Antibody Fv variants against an HTH cro/C1-type domain-containing protein

The target is an HTH cro/C1-type domain-containing protein: MRNRLRELRTERGWTQEELGNKLGVSRYAVLALETDKHDPSLDLAYRLSSVFRLPLEQIFDNPYWQE

The starting Fv, with heavy (HC) and light (LC) chains each numbered sequentially: VH: QVQLVQSGAEVKKPGASVKVSCKASGYNLTTYDINWVRQATGQGLEWMGWMNFELGFIGYAQKFQGRVTMTRNTSISTAYMELSSLRSEDTAVYYCARFYDEDDDSTGEGTDVWGQGTTVTVSS VL: QSVLTQPPSVSAAPGQKVTISCSGSSSNIGEHSVYWYQQLPGTAPKLLIYSNNKRASGIPDRFSGSKSGTSATLGITGLQTGDEADYYCGTDTDGENEFFVFGGGTKLTVL

Modelled complex:
């Protein structure tokens, strides 16, 4: 699923290690999310929403969105 | 006391598969990645891939894509690495390891942790 | 062949000093912390140095590390015969499928 994780992280001046520490995971897991290697669980998605203080749809693109 | 204990030595024929286990004790696997590293006789260390226990996230080095599968059973604190389509070049010692992360020292060890290694011999 | 280049071997007499180099690139050593590992004969590797220059628990201060640009160096002073081992640098990488890499290794002989 397309996402804005890398942009949102770098806008805040965070390294992948720093975001990983906020999530309780290694930078490897952050890299895997940023490069779309794995989809997050709903739980992890809400943890990301909390860390960025953004709604999920501002972090992850909804490919099913229709006007 | 943090330990990684691996399964015993294996002798395999070319084309077979091998599955190596790595059981952790003394710490919570859900807070650490497990890395897999191999070493052929007289050769250097080669990173094969990693797994996060909690997320189930995995990553494989490109050399092993399509032949390696990493899994876990969280109820028994055990990680697995399976290598298929074995060749003689896959003869090596296979290690599981928890790499050190200064920012997440939940083991309290102040260093990395390696399994004892599992020798896999592939011979015709 | 590893993207991290180490000399294949080094040697020195007991009590002397050696250095072991590790050359990489901006996408590995240049952007990430360097680790050094000791592998004694017949054993698993053991961490010596993390974060470029910090010693792991239980490592004596005659082992030191440094990093400059895209290169790293392990220093060992007061060489002992028990230091005879293989030494590896390692670091994270920015590769899509390569998250970590070891150097090719350096065999230290104490003569």
């Amino acid at each position: 699923m397309r996402n804005r994780l890398r942009e949102l992280r770098t806008e805040r001046g965070w390294t992948q290690e720093e975001l990983g520490n906020k999530l309780g995971v290694s930078r490897y897991a952050v890299l895997a999310l940023e490069t779309d290697k794995h989809d997050p669980s709903l739980d992890l998605a809400y943890r990301l929403s909390s860390v960025f203080r953004l709604p999920l749809e501002q972090i992850f693109d909804n490919p099913y969105w229709q006007e | 006391q943090v330990q990684l204990v691996q399964s015993g030595a294996e002798v395999k024929k070319p084309g077979a598969s091998v599955k190596v286990s790595c059981k952790a004790s003394g710490y919570n696997l859900t807070t650490y990645d497990i890395n897999w590293v191999r070493q052929a006789t007289g050769q250097g260390l080669e990173w094969m891939g990693w797994m996060n226990f909690e997320l189930g996230f995995i990553g494989y080095a490109q050399k092993f894509q399509g032949r390696v599968t990493m899994t876990r059973n969280t109820s028994i604190s055990t990680a697995y690495m399976e290598l298929s389509s074995l060749r003689s070049e896959d003869t090596a010692v296979y290690y599981c390891a928890r790499f050190y992360d200064e920012d997440d020292d939940s083991t309290g060890e102040g260093t990395d942790v390696w399994g004892q290694g599992t020798t896999v011999t592939v011979s015709s | 062949q590893s993207v991290l280049t180490q000399p294949p071997s080094v040697s020195a007499a007991p009590g002397q000093k050696v250095t072991i180099s590790c050359s990489g690139s901006s996408s590995n050593i240049g952007e990430h912390s360097v680790y050094w590992y000791q592998q004694l004969p017949g054993t698993a590797p053991k961490l010596l140095i993390y974060s470029n220059n910090k010693r792991a628990s239980g490592i004596p201060d005659r082992f030191s590390g440094s990093k400059s640009g895209t290169s790293a160096t392990l220093g060992i002073t007061g060489l002992q015969t028990g230091d005879e081992a293989d030494y590896y640098c390692g670091t994270d990488t920015d590769g899509e499928n390569e998250f970590f890499v070891f150097g090719g290794g350096t065999k230290l002989t104490v003569l």

All structures and binding effects here are model predictions, and experiments might show otherwise.

1. HC D33L replaces an aspartate in CDR-H1 that hydrogen-bonds to target Ser26. Modeling suggests that it greatly loosens binding compared with the starting design, which remains the reference, the best design so far. The variant has no reliable placement on the target. Leucine's side chain cannot accept a hydrogen bond, which probably leaves the serine without its partner.

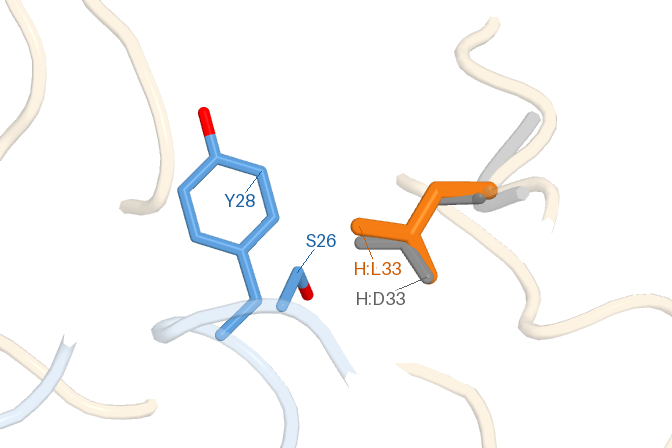
HC D33L laid onto the reference pose near target Ser26 and Tyr28, with the old side chain gray, the new one orange and target residues blue. In every panel, a dashed line is a polar contact in that particular model; a bond that most other predictions lack is treated as absent in the text.

2. HC W50H + N52Y changes two CDR-H2 residues: Trp50 lies against target Tyr28 and Ala29, while Asn52 has no steady contact. The predicted outcome is a steep decline, with no dependable bound structure. Losing the broad indole surface is a plausible cause, but the two mutations cannot be separated.

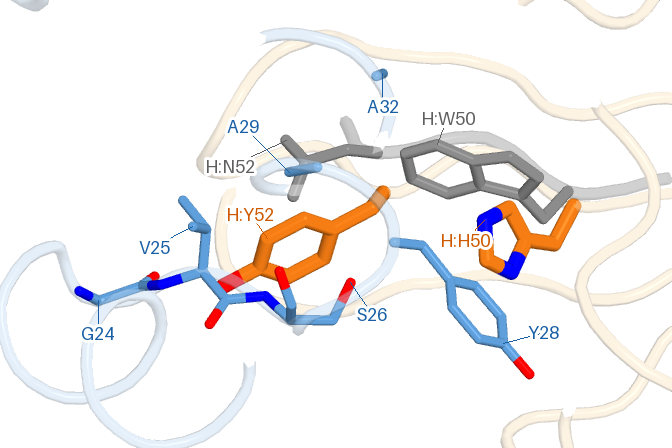
HC W50H + N52Y laid onto the reference pose, near target Ser26, Tyr28 and Ala29.

3. HC N52E + LC F99Y alters the same asparagine and a CDR-L3 phenylalanine that rests on target Tyr28 and Leu31. This variant is expected to associate less readily than the reference. The binder shifts, with HC Glu52 meeting target Ala29 and LC Tyr99 meeting target Lys37. Other contacts form, but hydrogen bonds from HC Ile58 to target His38 and from LC Asp92 to target Tyr28 disappear. Either mutation could drive this apparently poor trade.

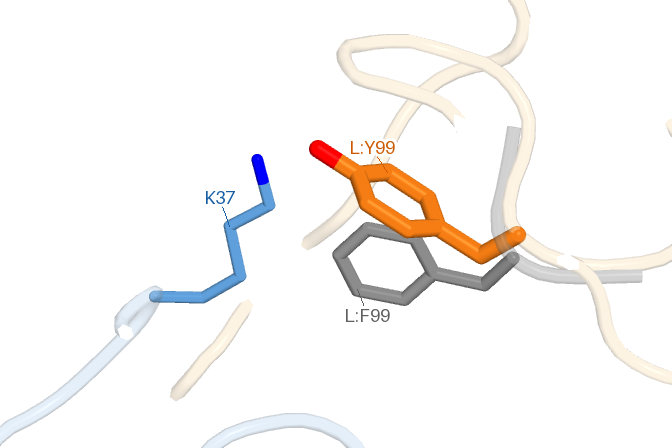
LC F99Y beside target Lys37, with the reference binder laid onto the new pose.

4. HC F57W enlarges a CDR-H2 ring that contacts target Ala29, Leu33 and His38. The computed effect on binding is roughly neutral, and the reference keeps phenylalanine. Tryptophan retains those partners and adds target Ala32, Pro40 and Leu44. However, HC Trp50 loses target Ala29 and LC Glu96 stops packing against target Lys37, so gains and losses may cancel.

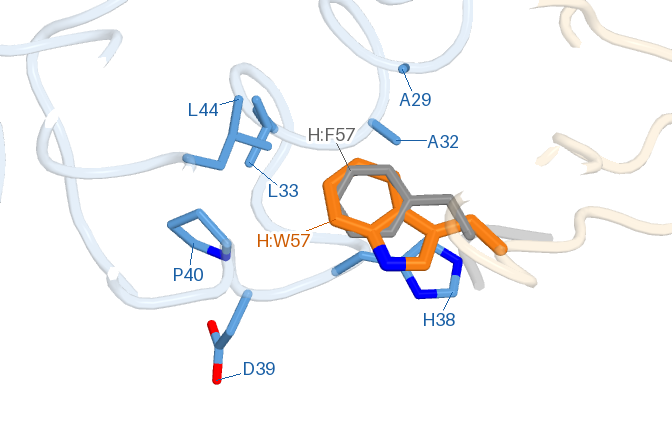
HC F57W among target Ala29, Ala32, Leu33, His38, Pro40 and Leu44.

5. LC F99G removes the side chain that sits against target Tyr28 and Leu31. With this mutation, binding is predicted to weaken. Glycine only grazes target Tyr28, and LC Glu96 loses its salt bridge to target Lys37. LC Glu98 reaches target Leu31 and LC Asp94 pairs with target Arg27, but these seem poor substitutes for hydrophobic packing.

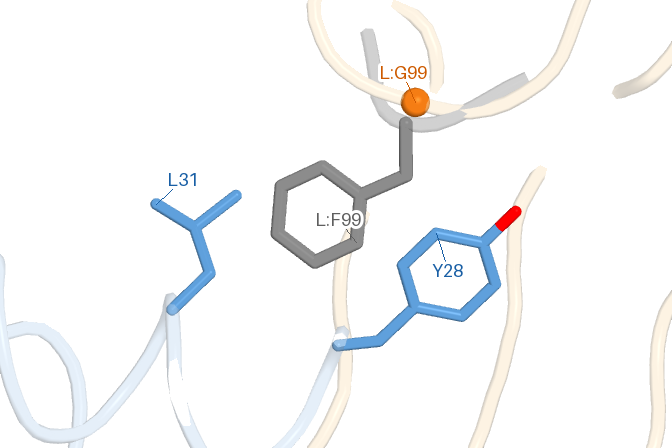
LC F99G with target Tyr28 and Leu31.

6. HC G56R puts a long, positive side chain on a CDR-H2 glycine that just brushes target His38. The model suggests much looser binding than the reference and settles on no credible complex. So slight a contact does not explain the loss; the loop may need glycine's small size or backbone freedom.

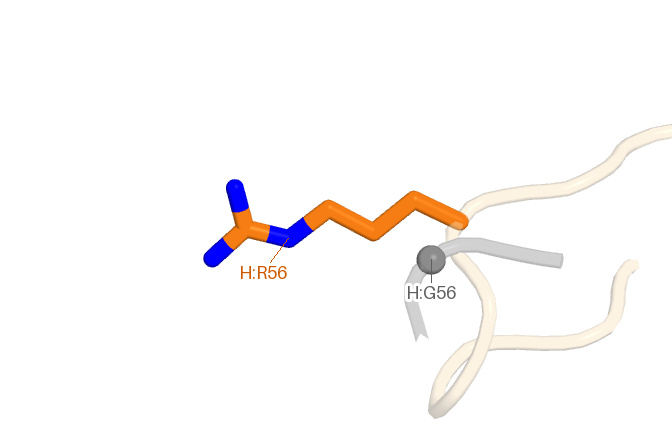
HC G56R, with no target residue near enough to be drawn.

7. LC D92Y replaces a CDR-L3 aspartate that forms a salt bridge with target Arg27, hydrogen-bonds to target Tyr28 and packs against both. The predicted result is a large decline, leaving the binding geometry uncertain. Bulky, neutral tyrosine cannot supply the charge pairing and probably fits badly where a compact carboxylate serves both neighbors.

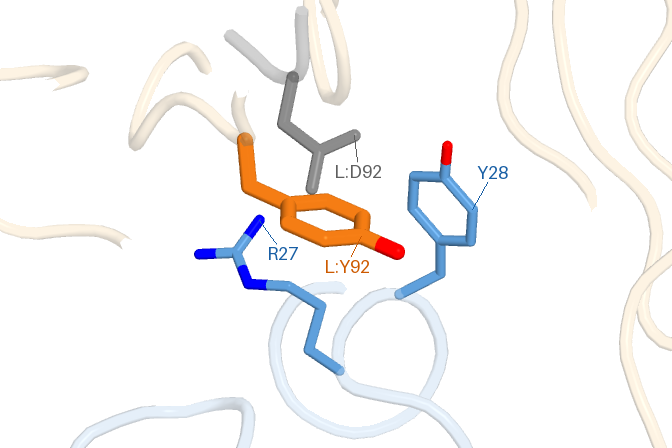
LC D92Y with target Arg27 and Tyr28.

8. HC G56D + LC F100L changes two residues in only glancing contact, the glycine with target His38 and the phenylalanine with target Tyr28. The variant is expected to associate far less readily, and no trustworthy pose emerges. Together with step 6, this fits a need for glycine at HC 56, although the LC mutation could also be responsible.

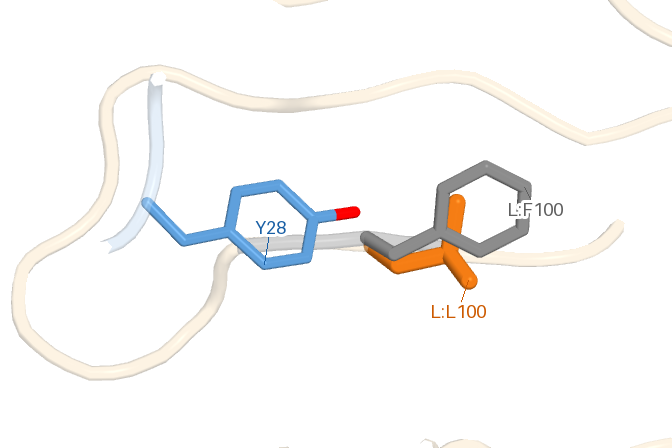
LC F100L laid onto the reference pose, beside target Tyr28.

9. HC L55I moves the branch point of a CDR-H2 side chain that lightly touches target Val25 and Leu44. The computed effect is unfavorable. Isoleucine sits more firmly on target Val25 and contacts appear elsewhere, but LC Asp92 no longer packs against target Tyr28. Branching next to the backbone may disturb the fit, though the contacts give no clear explanation.

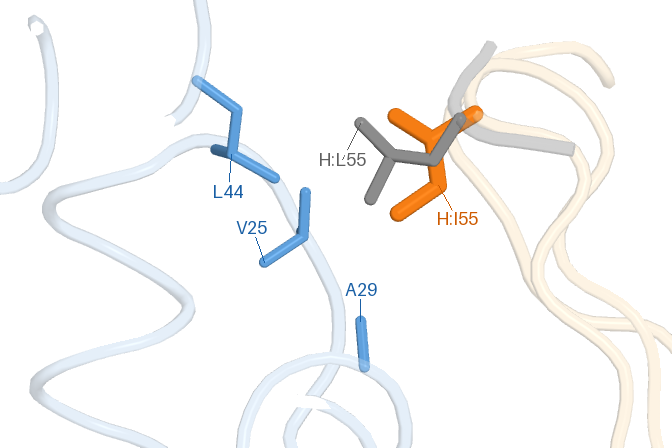
HC L55I with target Val25, Ala29 and Leu44.

10. LC H32Y replaces a CDR-L1 histidine that scarcely reaches target Arg27. With this mutation, binding is predicted to strengthen, and the variant becomes the reference. Tyrosine packs against the arginine, whose long chain and flat, charged tip generally suit an aromatic neighbor. That gain apparently outweighs the loss of packing and a salt bridge between LC Glu96 and target Lys37.

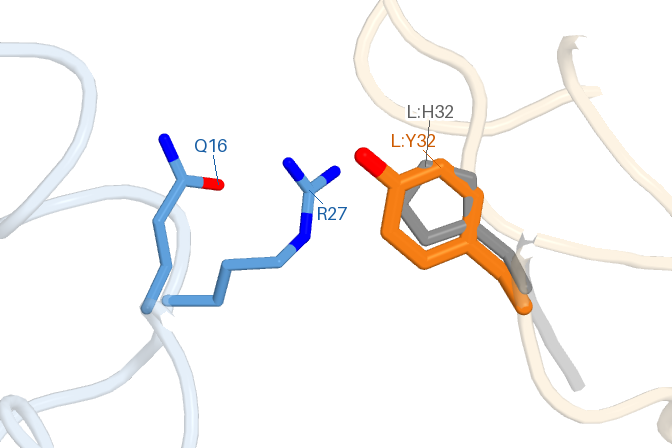
LC H32Y with target Gln16 and Arg27.

11. HC W50V shrinks the tryptophan lying against target Tyr28 and Ala29. The modeled complex suggests looser binding than the new reference. Valine keeps only the tyrosine contact, and the binder shifts. HC Leu55 moves from target Leu44 to Ala29 and Leu33, while HC Ile58 loses its backbone hydrogen bond to target His38. The large ring probably helps set how CDR-H2 sits.

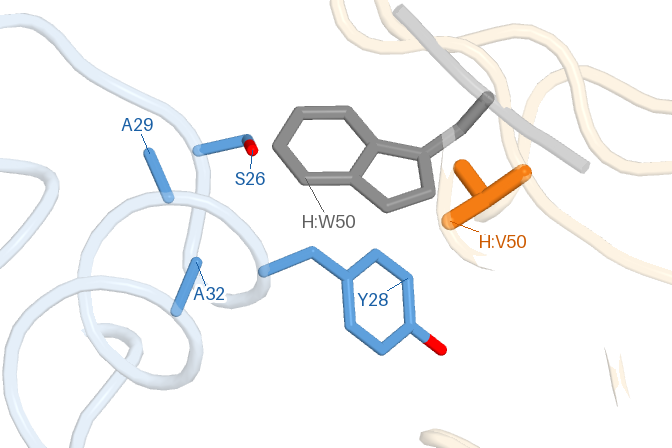
HC W50V with target Ser26, Tyr28, Ala29 and Ala32.

12. LC F99L changes the phenylalanine that contacts target Tyr28 and Leu31 and, in this reference, makes a backbone hydrogen bond to target Arg27. The predicted outcome is an improvement, so the mutation joins LC H32Y in the reference. Leucine keeps the hydrogen bond and the packing on target Tyr28, with no new contact to explain the gain. Given the decline with glycine, a medium-sized hydrophobic side chain may simply fit best.

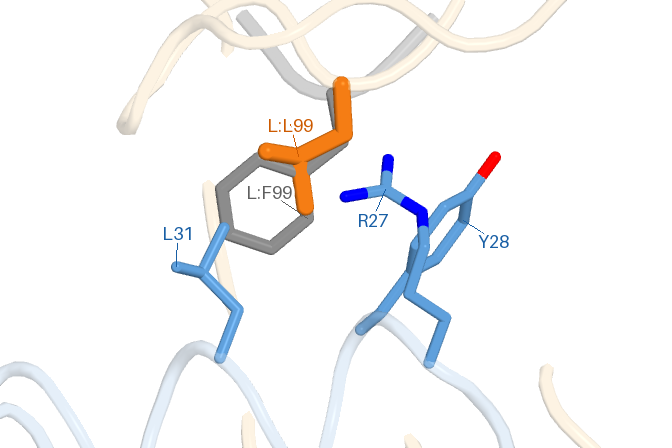
LC F99L with target Arg27, Tyr28 and Leu31.

13. LC D92S + F100L replaces the aspartate that engages target Arg27 and Tyr28, along with the phenylalanine that skims the latter. This variant is expected to associate far less readily than the reference. Both new residues make only faint contact, and hydrogen bonds are lost from LC Glu96 and Asn97 to target Lys37 and from LC Leu99 to target Arg27. Step 7 points to the missing carboxylate, but LC F100L is never tested alone and may contribute.

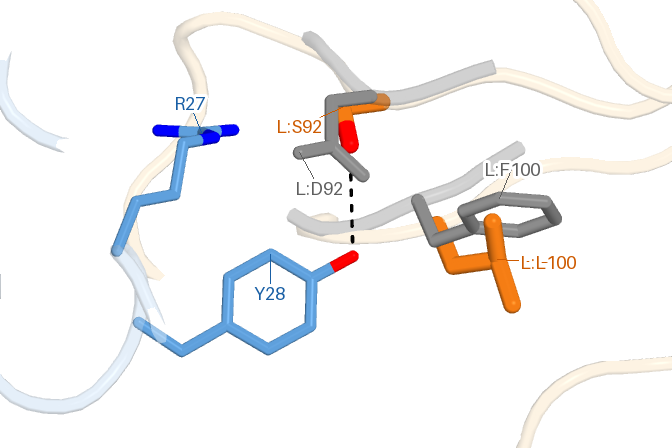
LC D92S + F100L with target Arg27 and Tyr28.

14. HC W50M substitutes a flexible hydrophobic chain for the ring on target Tyr28 and Ala29. The computed effect is strongly unfavorable. Methionine holds only the tyrosine, and as the binder repositions, HC Phe57 leaves target Ala29 and Leu33 and HC Leu55 leaves target Leu44. Hydrophobicity without the ring's shape seems insufficient here.

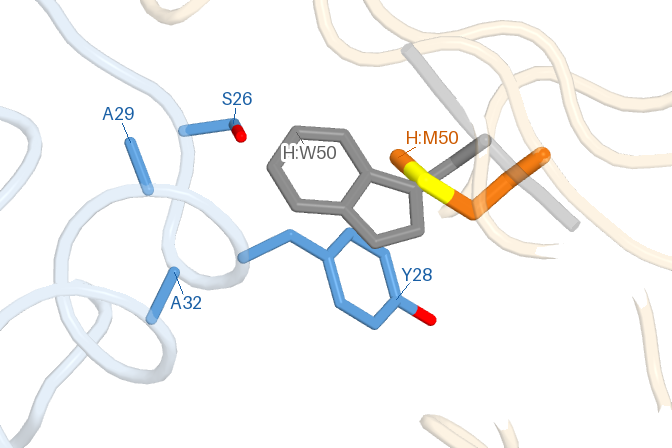
HC W50M with target Ser26, Tyr28, Ala29 and Ala32.

15. HC F53P + LC N97Y changes a CDR-H2 phenylalanine with no lasting target contact and a CDR-L3 asparagine that hydrogen-bonds to target Lys37. When both are applied, binding is predicted to strengthen, and both enter the reference. LC Tyr97 lies against the lysine, and LC Glu96 trades a backbone hydrogen bond to it for packing and a salt bridge. HC Pro53 makes no steady contact, but HC Phe57 gains target Leu44. Better enclosure of the lysine, a stiffer CDR-H2, or both could account for the gain.

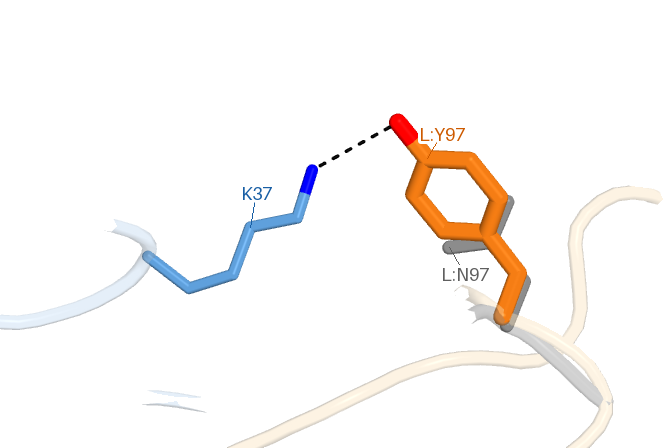
LC N97Y with target Lys37.

16. HC D33L + LC L99Q replaces the aspartate bonded to target Ser26 and the leucine that now contacts target Tyr28 and Leu31, alongside its backbone hydrogen bond to target Arg27. Modeling suggests far looser binding than the reference, with no well-defined complex. HC D33L is very damaging alone in step 1, so any added cost of the polar glutamine is unknown.

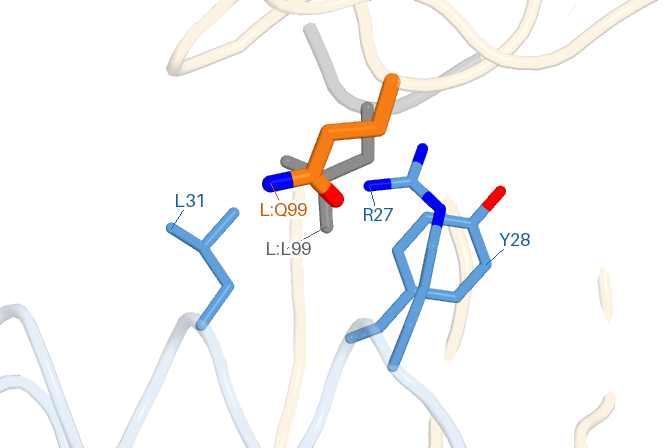
LC L99Q with target Arg27, Tyr28 and Leu31.

17. HC W50I puts a branched aliphatic residue in place of the tryptophan on target Tyr28 and Ala29. The predicted outcome is a sharp decline. Isoleucine retains only the tyrosine contact and the binder shifts, again pulling HC Phe57 off target Ala29 and Leu33. As with valine and methionine, HC Asn52 gains a hydrogen bond to target Ser26, which apparently cannot make up for the displaced loop.

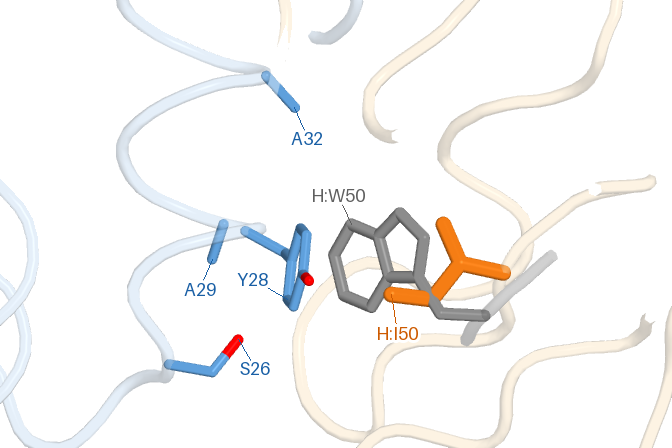
HC W50I with target Ser26, Tyr28, Ala29 and Ala32.

The best design is the reference from step 15, carrying HC F53P + LC H32Y + LC N97Y + LC F99L. It is predicted to bind far better than the start, with a confidently modeled interface.

Its sequence is: VH: QVQLVQSGAEVKKPGASVKVSCKASGYNLTTYDINWVRQATGQGLEWMGWMNPELGFIGYAQKFQGRVTMTRNTSISTAYMELSSLRSEDTAVYYCARFYDEDDDSTGEGTDVWGQGTTVTVSS VL: QSVLTQPPSVSAAPGQKVTISCSGSSSNIGEYSVYWYQQLPGTAPKLLIYSNNKRASGIPDRFSGSKSGTSATLGITGLQTGDEADYYCGTDTDGEYELFVFGGGTKLTVL

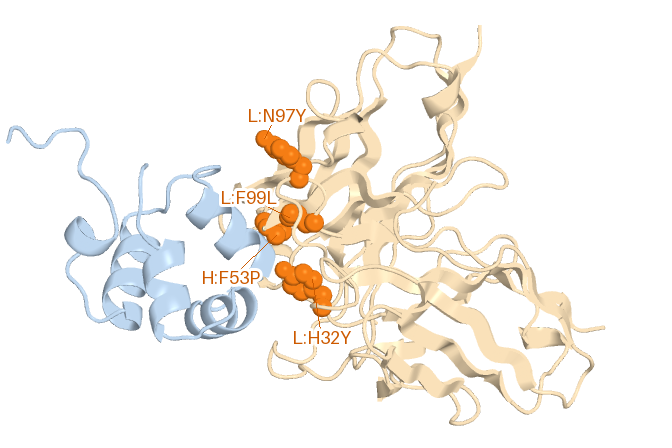
The whole final complex, with the target pale blue, the binder pale orange and the side chains that differ from the start as orange spheres.

The predictions favor a binder built around the target's helical Arg27, Tyr28 and Ala29. Target Arg27 is best served by aspartate at LC 92, tyrosine at LC 32 and backbone hydrogen bonds with LC Thr93 and Leu99. Target Tyr28 takes a hydrogen bond from the same aspartate and hydrophobic packing from tryptophan at HC 50 and, preferably, leucine at LC 99. Nearby, target Ser26 favors a hydrogen-bonding partner such as HC Asp33.

Around this core, the models favor an aromatic ring at HC 57 over target Ala29, Leu33, His38 and Leu44, with tryptophan offering no advantage over phenylalanine. Leucine is preferred to isoleucine at HC 55, and HC Ile58 supplies a backbone hydrogen bond to target His38. LC Glu96 and Tyr97 give target Lys37 an opposite charge and a ring, although the tyrosine's benefit is seen only together with HC Pro53. HC Asp103 hydrogen-bonds to target Asn21, but both it and HC Asp101 lie near the like-charged target Glu17, a possible repulsion that remains untested.

The predictions argue against aliphatic replacements for HC Trp50, removing the carboxylate at HC 33 or LC 92, stripping LC 99 to glycine, and placing a large charged residue at HC 56. Overall, they favor refining the packing within the existing pose, since every variant modeled in a shifted pose fares worse despite its new contacts.